# Antibody contacts with a plasmid stabilization system protein

The target is the plasmid stabilization system protein of Flavobacterium psychrophilum: MKHELIIKEEASLEIIESYLFYESKSIGLGERFLNNPDDYFNRIQNFPEHYQIKRKPYREAFVKKFPFVIVYEISENEVIVYAVFHSSRNPSEKP

The starting antibody Fv, with each chain numbered sequentially: VH: EVQLVQSGAEVKKPGESLKISCKGSGYTFTDYSIGWVRQMPGKGLEWMGDIDPDFSETYYSEKFKVQVTISADKSISTAYLQWSSLKASDTAMYYCARDEGRGGIGMDYWGQGTLVTVSS VL: DIVMTQTPLSLSVTPGQPASISCRSSQSLEDMRGKDRLHWYLQKPGQSPQLLIYEASNRYEGVPDRFSGSGSGTDFTLKISRVEAEDVGVYYCMQMISLEDTFGQGTKVEIK

Co-folded model of the target and the binder:
């Protein structure tokens, strides 16, 4: 059964900001960026426990084609996305 | 210790199929992508594509996307590069490399290479 | 497509002298966080490529400090302050900002 997806407003704004940044670099690159988070959201809804808990209760899905981390939590039959931010190996940049 | 071990050299004729392998060890295989890089005799490096083995998500260079198939079996920590019908122009060295993705440090560990020779 | 252009394509260096390799991209390689998604590789004769410099200027683990990377945006430089015999090989720049990675043509470094 597919979990309900809830994207917090801050995460939605981060997605929009990222789109605009990549589109400013090259026409069409923003659209290619958007295709990746959408695929990952579908995976998380279908396989919410697949990605590891990195800082309880939060799980992290790394979007390898564009360097973003999706930070989410499982609550009952819901997946709650708190952040979509440009990743590095610097833990201090995560919630 | 991180290692990528590729299958041995191949001598083939045009029209034959081929599947070469790249086995990763010393790390969590599904945490990284595996990229494939071609080097034709006396030429430079060409990125062919990569695979994220976690969900078998593949990405191809436009040049190669109809010429080869990239796959993985994460249960045995192995990625594959496959041709359905080899051509003489496929004669090259083929490398696999571990890749953290676009935000990572690049391809940090490389296999030893697989020489593929296609001649009539 | 992001085209990566290296110059020179060949370089013959007296041992102990400096070497400099240029890499130019057709588009900016800077990501949202201001990091240049450009890496440098060395392929020594008969060997697999090895990572030297990541994100334009960071030396990979174990790379001697005579190697340095600089530049940003579209113009990047790899410098070897004192070329040694073990530095012989082909140097490649590579971009990883787009969905299709691309390498430069390579710069062959030889000792004369």
């Amino acid at each position: 059964m597919k979990h309900e997806l809830i994207i917090k407003e801050e995460a939605s704004l981060e997605i929009i900001e990222s789109y605009l940044f990549y589109e400013s670099k090259s026409i069409g690159l923003g659209e290619r960026f958007l295709n990746n988070p959408d695929d990952y959201f579908n995976r998380i809804q279908n396989f919410p426990e697949h990605y590891q808990i990195k800082r309880k209760p939060y799980r992290e899905a790394f979007v390898k084609k564009f360097p973003f981390v999706i930070v989410y939590e499982i609550s009952e039959n819901e997946v709650i996305v708190y952040a979509v931010f440009h990743s590095s190996r610097n833990p201090s940049e995560k919630p | 210790e991180v290692q990528l071990v590729q299958s041995g050299a191949e001598v083939k004729k045009p029209g034959e199929s081929l599947k070469i392998s790249c086995k990763g060890s010393g790390y969590t295989f599904t945490d990284y992508s595996i990229g494939w890089v071609r080097q034709m005799p006396g030429k430079g490096l060409e990125w062919m594509g990569d695979i994220d083995p976690d969900f078998s998500e593949t990405y191809y260079s436009e040049k190669f996307k109809v010429q080869v198939t990239i796959s993985a079996d994460k249960s045995i920590s192995t990625a594959y590069l496959q041709w359905s019908s080899l051509k003489a122009s496929d004669t090259a060295m083929y490398y696999c490399a571990r890749d953290e993705g676009r935000g990572g440090i690049g391809m940090d560990y490389w296999g030893q290479g697989t020489l593929v020779t296609v001649s009539s | 497509d992001i085209v990566m252009t290296q110059t020179p394509l060949s370089l013959s260096v007296t041992p102990g002298q400096p070497a400099s390799i240029s890499c130019r991209s057709s588009q900016s390689l800077e990501d949202m966080r201001g990091k240049d998604r450009l890496h440098w590789y060395l392929q020594k004769p008969g060997q697999s490529p090895q990572l030297l410099i990541y994100e334009a200027s960071n030396r990979y683990e174990g790379v001697p400090d005579r190697f340095s990377g600089s530049g940003s945006g579209t113009d990047f430089t790899l410098k070897i302050s004192r070329v040694e015999a073990e530095d012989v090989g082909v140097y490649y720049c590579m971009q990883m900002i787009s969905l299709e990675d691309t390498f430069g043509q390579g710069t062959k470094v030889e000792i004369k």

Every structure and outcome here comes from computation, and no affinity has been measured.

## The light-chain loops and heavy CDR3

What happens when light methionine 32 changes to phenylalanine and light leucine 99 to tyrosine?

Predicted binding is weaker, so the starting design remains the incumbent, the best so far. Light Met32 lies against a largely aromatic target patch that includes Phe21, Tyr22, Phe68 and His86, while light Leu99 meets target Arg32, Lys65 and Phe66. Rigid rings may fit these sites poorly, but the variant cannot be placed reliably, and neither change is tested alone.

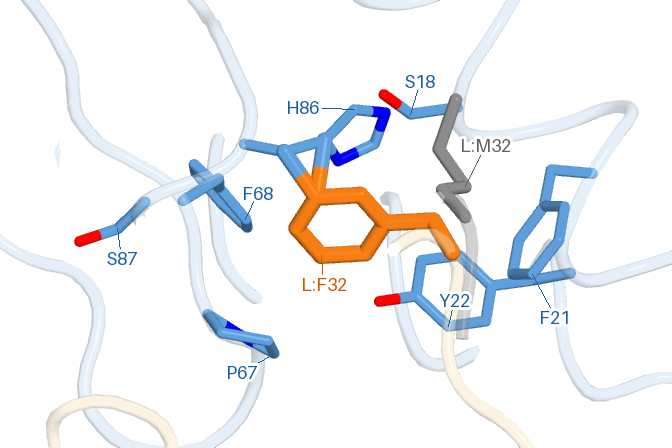
Light methionine 32 to phenylalanine near target Phe21, Tyr22, Phe68 and His86, with the old side chain gray, the new one orange and target residues blue. Throughout, dashed lines are the polar contacts of just the one model drawn; the text counts only contacts that most of the models share.

How does heavy arginine 102 to proline fare?

Predicted binding is about the same, and the incumbent stays. The arginine rests on target Lys65 and forms a backbone hydrogen bond with target Lys64, whereas proline only grazes target Phe62. Relief of the charge repulsion with Lys65 may offset the lost contacts.

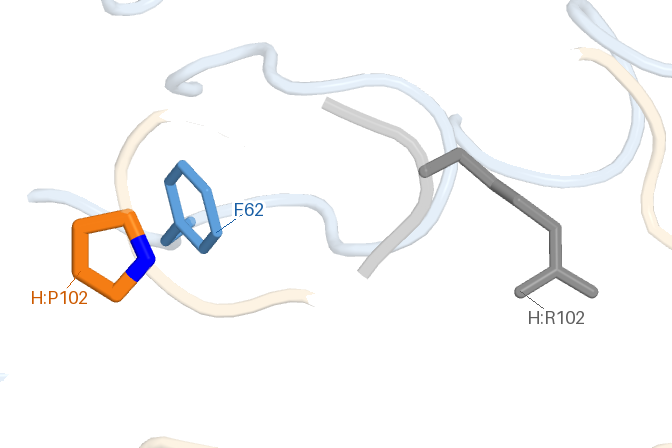
Heavy arginine 102 to proline beside target Phe62, with the old binder laid onto the new pose.

Does changing light glutamate 30 to arginine matter?

The modelled interface is neither better nor worse, and glutamate is retained. Either side chain merely brushes target Phe21 and Lys25, which probably explains why reversing the charge has so little effect.

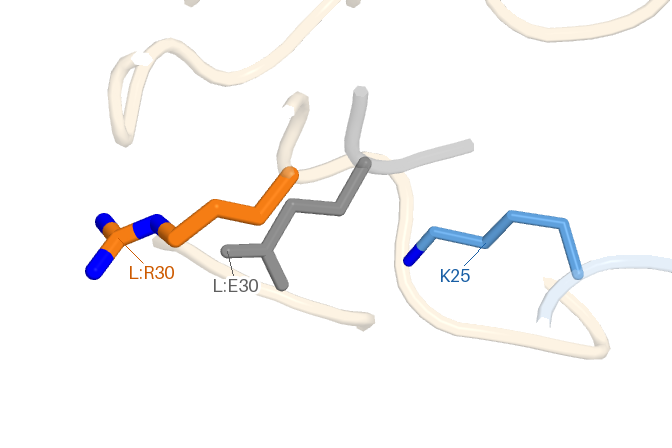
Light glutamate 30 to arginine beside target Lys25.

## The heavy-chain loops and light CDR1

What follows from heavy tyrosine 59 to asparagine, heavy glutamate 100 to tyrosine and heavy arginine 102 to aspartate?

This variant is predicted to bind worse. In the incumbent, heavy Tyr59 hydrogen-bonds to target Asn36 and, like heavy Arg102, lies against target Lys65; heavy Glu100 has no steady partner. Losing the Tyr59 ring could be costly, but the new contacts are uncertain and the changes cannot be separated.

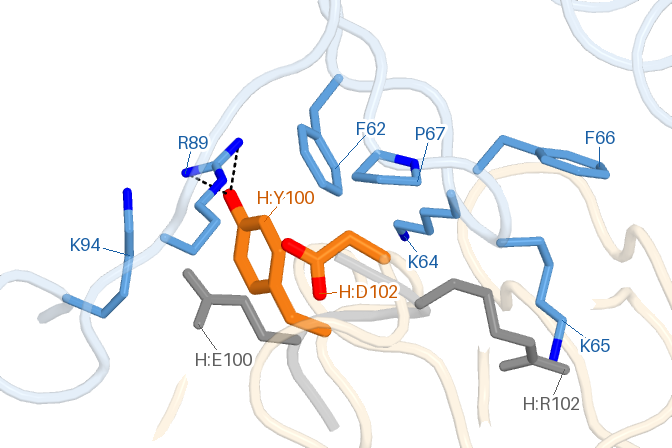
Heavy arginine 102 to aspartate and glutamate 100 to tyrosine, with target Lys64, Lys65, Phe66 and Arg89.

What about heavy phenylalanine 55 to tyrosine with light glutamate 30 to phenylalanine?

The pair is predicted to impair binding. Heavy Phe55 nestles against target Arg43, Phe47 and His50, where an added hydroxyl may be awkward. Light position 30 has little contact and tolerates arginine, but it need not tolerate a ring. No dependable pose settles which matters.

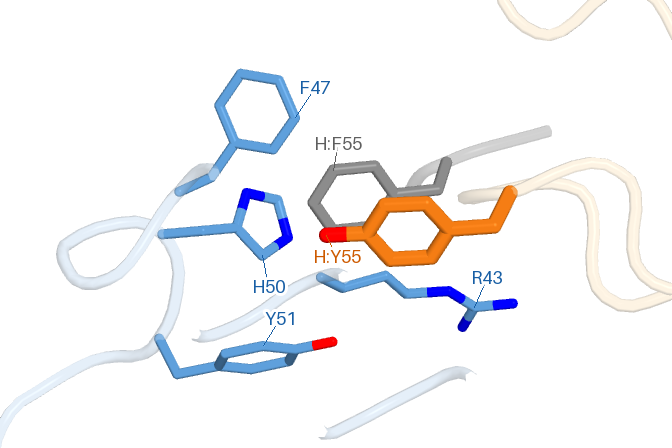
Heavy phenylalanine 55 to tyrosine among target Arg43, Phe47, His50 and Tyr51.

How do heavy aspartate 52 to histidine, light aspartate 31 to asparagine and light methionine 32 to arginine act together?

Predicted binding is far weaker. The incumbent has a salt bridge from heavy Asp52 to target Lys64, a hydrogen bond from light Asp31 to target His86, and light Met32 on the aromatic patch. The variant's placement is unclear, but removing acids while putting a charge on a largely nonpolar surface plausibly disturbs both chains' contacts.

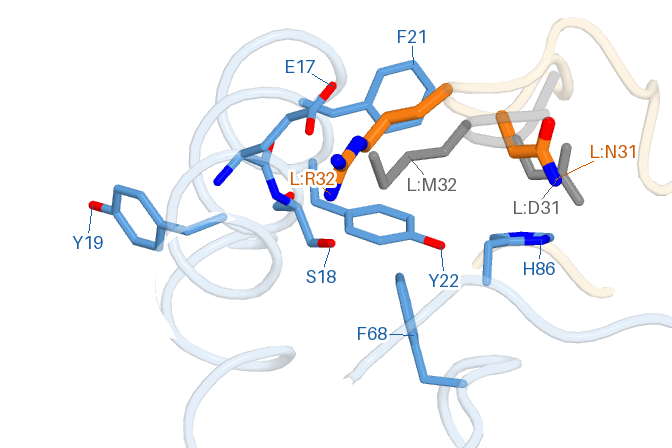
Light methionine 32 to arginine and aspartate 31 to asparagine, laid onto the earlier pose near target Phe21, Tyr22, Phe68 and His86.

What does heavy phenylalanine 55 to leucine do by itself?

By the model, the variant is less likely to bind. Leucine is still hydrophobic but lacks the flat face that phenylalanine offers target Arg43, Phe47 and His50. Its own contacts are unresolved, so a preference for the ring's shape is an inference.

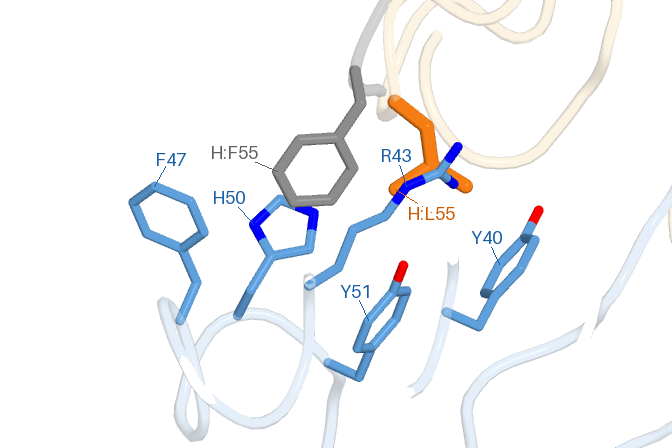
Heavy phenylalanine 55 to leucine, laid onto the earlier pose near target Arg43, Phe47 and His50.

Where does light aspartate 31 to lysine rank?

It is predicted to bind worse than the incumbent. Aspartate sits against target His86 and hydrogen-bonds to it. Lysine, which yields no trustworthy pose, is longer, positively charged and unable to accept a side-chain hydrogen bond, and any of these traits could be responsible.

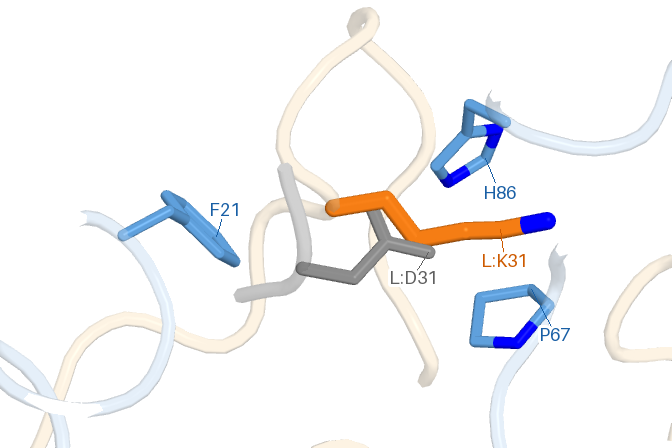
Light aspartate 31 to lysine near target Phe21, Pro67 and His86.

What comes of heavy serine 33 to aspartate, heavy aspartate 54 to serine and heavy arginine 102 to leucine?

The modelled interface deteriorates. Beforehand, heavy Ser33 skims target Lys64, heavy Asp54 hydrogen-bonds to target His50, and heavy Arg102 engages target Lys64 and Lys65. Serine may be too short to reach His50, though with no settled geometry the loss belongs to the whole set.

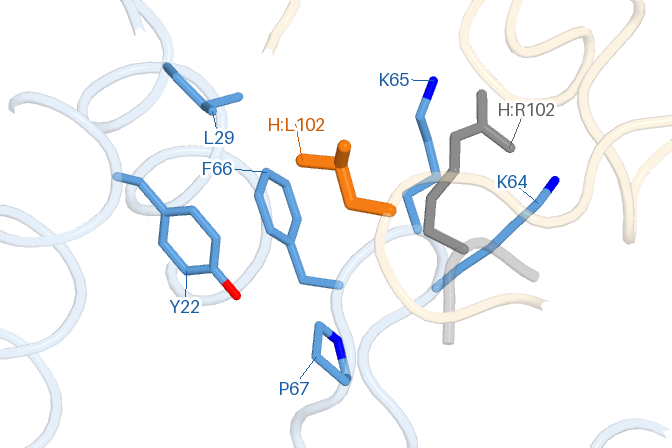
Heavy arginine 102 to leucine near target Lys64, Lys65, Phe66 and Pro67.

And heavy aspartate 54 to asparagine alone?

This change is predicted to impair binding. Asparagine is about the size of the aspartate that meets target His50, but it is neutral. Its contacts cannot be assigned, yet the result suggests that negative charge matters on this side of the target, which carries Arg43 and Lys64.

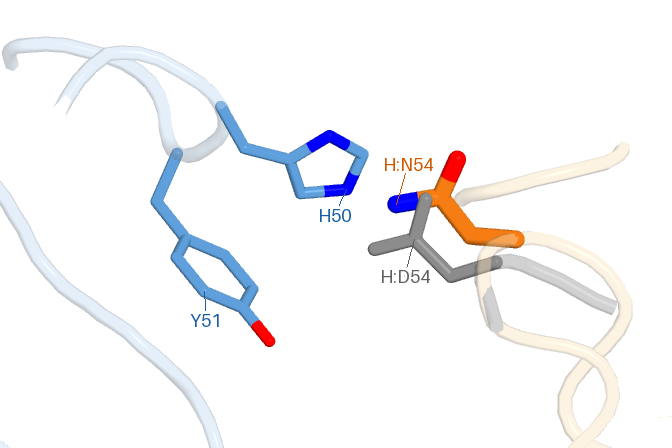
Heavy aspartate 54 to asparagine, laid onto the earlier pose beside target His50 and Tyr51.

What if heavy aspartate 54, glycine 101 and glycine 103 all change to serine?

Predicted binding is weaker, and the starting design is still the incumbent. The acid facing target His50 is again removed. Heavy Gly101 and Gly103 only graze target Lys64 and Pro67, respectively, but may let the loop bend in ways serine resists. The model gives no firm arrangement to distinguish these explanations.

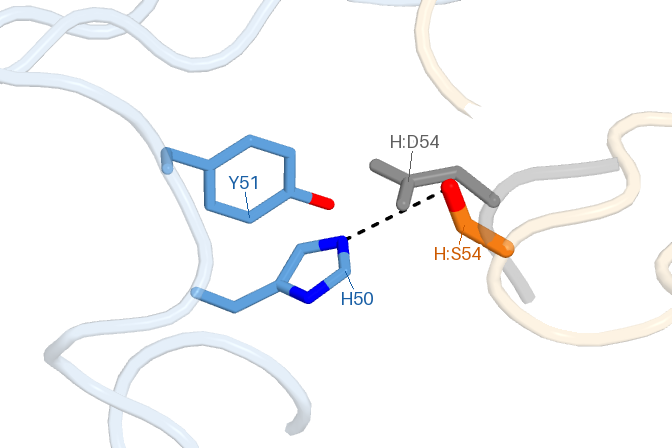
Heavy aspartate 54 to serine beside target His50 and Tyr51.

How does the interface respond to heavy glutamate 57 to lysine?

The modelled interface improves, and this variant becomes the incumbent. Glutamate forms a salt bridge with target Arg43 but sits close to the like-charged target Asp39. Lysine instead pairs with Asp39 and hydrogen-bonds to the backbone of target Asn35.

The pose also shifts. Heavy Asp54 trades its bond to target His50 for a salt bridge with Arg43, and heavy Phe55 moves from target Phe47 and His50 onto Asp39 and Tyr40. The likely benefit is that repulsion becomes attraction while Arg43 still finds an acidic partner.

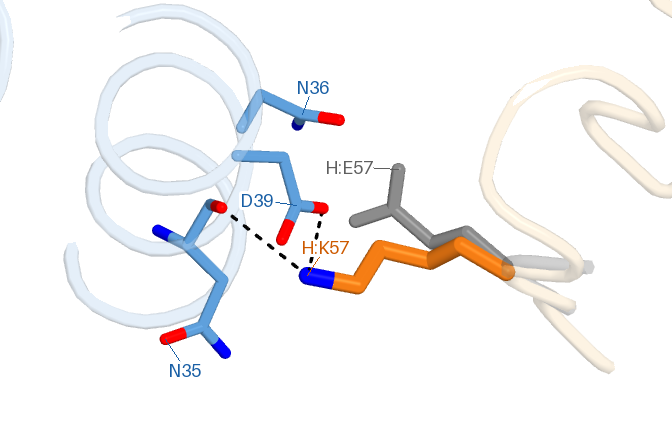
Heavy glutamate 57 to lysine near target Asn35, Asn36 and Asp39, with the old binder laid onto the new pose.

## Light CDR3 and the surrounding loops

With heavy Lys57 in place, what do light isoleucine 97 to methionine and light serine 98 to glycine do?

The variant is predicted to bind better, and both changes carry forward. Isoleucine rests on target Lys25, whereas the longer, flexible methionine also reaches target Phe21 and Tyr22. Light position 98 stays marginal, brushing target Leu29 and now Ser26.

Target Arg32 gains a salt bridge with heavy Asp50 and a hydrogen bond from the light Leu99 backbone, while hydrogen bonds from heavy Lys57 to target Asn35 and light Ser28 to target Lys25 lapse. Fuller coverage of the aromatic patch may help, but so may glycine's flexibility.

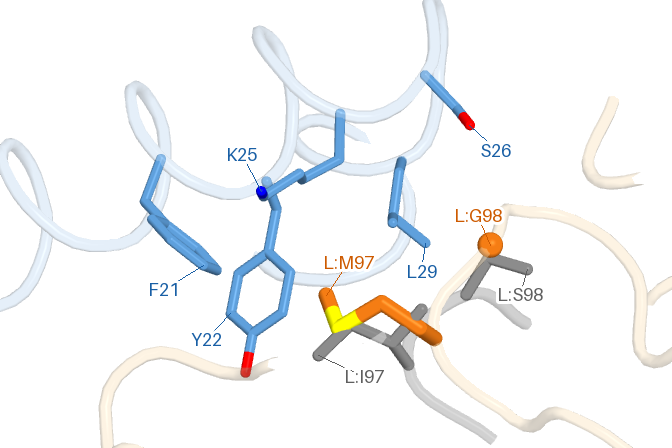
Light isoleucine 97 to methionine and serine 98 to glycine, with target Phe21, Tyr22, Lys25, Ser26 and Leu29.

What results from heavy phenylalanine 55 to serine, heavy isoleucine 105 to arginine and light arginine 33 to lysine?

Together they are predicted to impair binding and are not kept. Heavy Ser55 barely reaches target Arg43, where the ring covered Asp39, Tyr40 and Arg43. Heavy position 105 goes from no steady contact to grazing target Pro91, and light Lys33 keeps target His86 but loses Pro67. Reduced packing probably outweighs small gains elsewhere, and heavy Asp54 also loses a salt bridge with target Lys64.

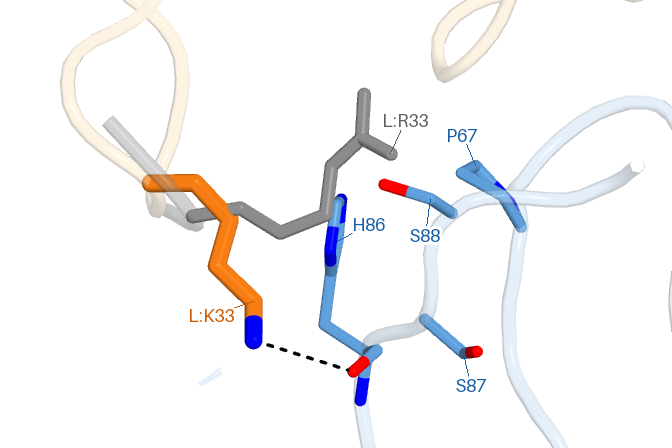
Light arginine 33 to lysine near target Pro67, His86, Ser87 and Ser88.

How do heavy serine 33 to isoleucine, light arginine 33 to serine and light lysine 35 to asparagine compare with the incumbent?

Predicted binding is stronger, making this the new incumbent. Heavy Ile33 lies against target Lys64 and Lys65, where serine hardly touched Lys64; the long carbon stems of lysines can suit a nonpolar neighbor. Light Ser33 replaces arginine's packing on target Pro67 and His86 with a hydrogen bond to His86. Light Asn35 skims target Ser88 and Arg89, where lysine had no stable contact. Shedding positive charge may also help, but no change is isolated.

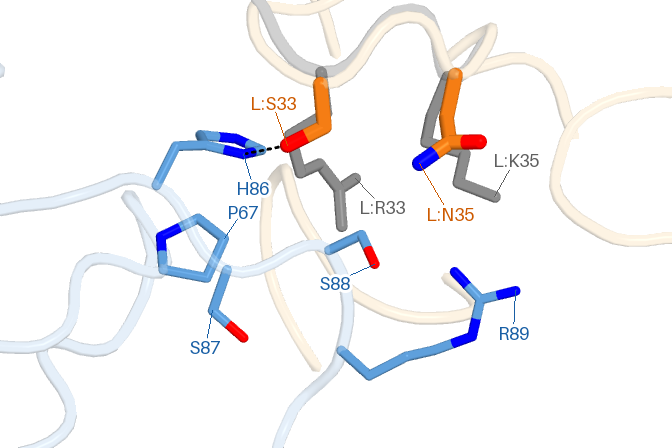
Light arginine 33 to serine and lysine 35 to asparagine, with target Pro67, His86, Ser88 and Arg89.

What is the effect of heavy phenylalanine 55 to serine, heavy arginine 102 to glutamate and light leucine 99 to phenylalanine?

The model makes this variant less likely to bind, so it is set aside. In a shifted pose, heavy Ser55 gives up the ring's packing and only brushes target Asp39. Heavy Glu102 meets target Phe62 in place of Lys65 and Phe66. Light Phe99 keeps target Leu29 but exchanges Arg32 for Ser26 and Gly28. The new contacts apparently do not make up for the old.

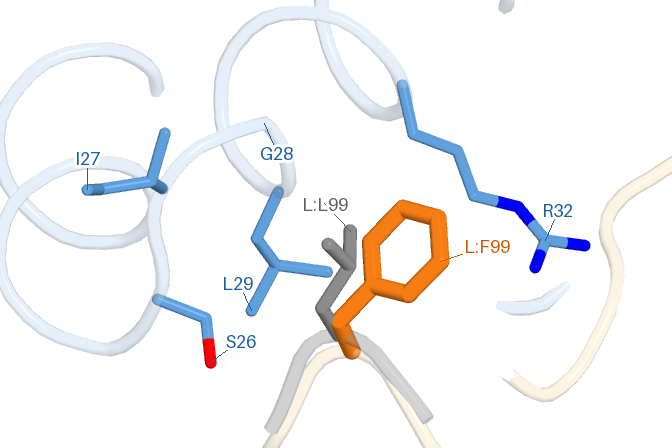
Light leucine 99 to phenylalanine near target Ser26, Gly28, Leu29 and Arg32.

## Around target His86 and Glu93

How do heavy arginine 98 to lysine, light aspartate 31 to glutamate and light aspartate 101 to tyrosine fare?

Predicted binding is essentially unchanged, and the incumbent stands. Heavy Lys98 loses arginine's salt bridge with target Glu93, and light Tyr101 turns a salt bridge with target Lys65 into a hydrogen bond. Where light Asp31 simply rests on target His86, the longer glutamate hydrogen-bonds to target Tyr22 and His86 and lies against Tyr22 and Pro67. Gains and losses may cancel.

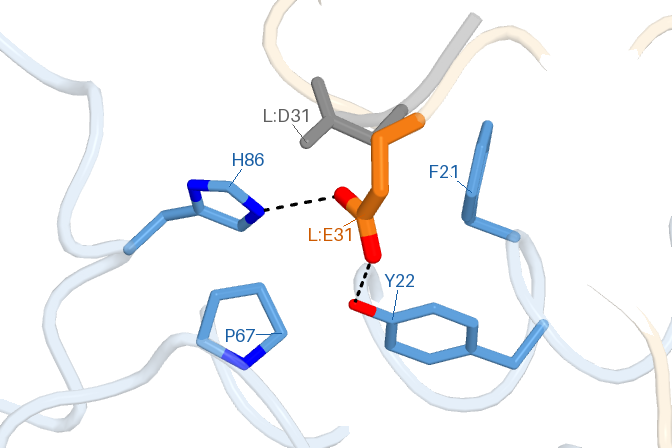
Light aspartate 31 to glutamate among target Phe21, Tyr22, Pro67 and His86.

What happens with heavy glutamate 100 to aspartate and light aspartate 31 to lysine?

The variant is predicted to bind far worse. The shorter heavy Asp100 loses faint contacts with target Asn90 and Glu93, while light Lys31 still rests on target His86. Target Lys65 loses packing from heavy Ile33 and a backbone bond with heavy Arg102. These contacts do not fully explain so large a drop, although light Lys31 is also unfavorable alone in the starting design.

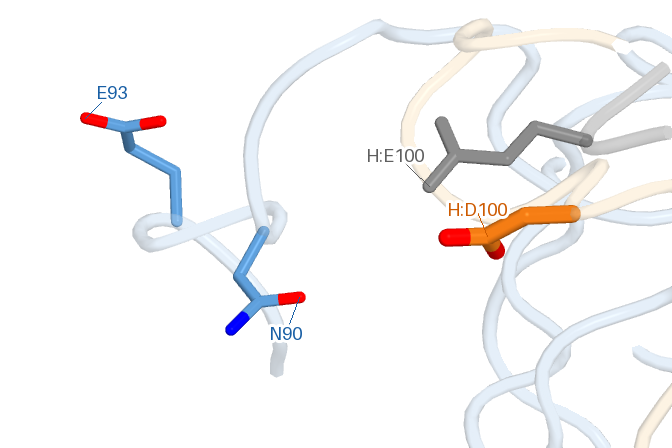
Heavy glutamate 100 to aspartate near target Asn90 and Glu93.

## The whole interface

The best design carries heavy Ile33 and Lys57 with light Ser33, Asn35, Met97 and Gly98. It is predicted to bind far better than the start, with a confidently modelled interface.

Its sequence: VH: EVQLVQSGAEVKKPGESLKISCKGSGYTFTDYIIGWVRQMPGKGLEWMGDIDPDFSKTYYSEKFKVQVTISADKSISTAYLQWSSLKASDTAMYYCARDEGRGGIGMDYWGQGTLVTVSS VL: DIVMTQTPLSLSVTPGQPASISCRSSQSLEDMSGNDRLHWYLQKPGQSPQLLIYEASNRYEGVPDRFSGSGSGTDFTLKISRVEAEDVGVYYCMQMMGLEDTFGQGTKVEIK

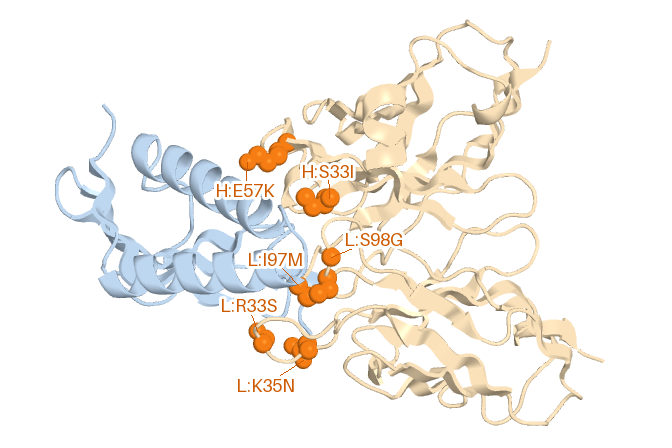
The whole final complex, with the target pale blue, the binder pale orange and side chains that differ from the start as orange spheres.

The predictions favor acids facing the target's basic residues: heavy Asp50 with Arg32 and Lys65, heavy Asp52 with Lys64, heavy Asp54 with Arg43 and Lys64, and heavy Asp99 and light Asp101 with Lys65. Conversely, target Asp39 suits a lysine at heavy 57, and target Glu93 pairs with heavy Arg98.

For packing, they favor phenylalanine at heavy 55, flexible methionines at light 32 and 97 on the aromatic patch, and leucine at light 99. A nonpolar side chain at heavy 33 and small polar ones at light 33 and 35 also fit. Apart from heavy 55, these preferences rest on combined changes.

The predictions argue against lysine at light 31, neutralizing heavy Asp54 and removing the ring of heavy Phe55. More tentatively, they disfavor aromatic residues at light 32 and 99, and arginine at light 32.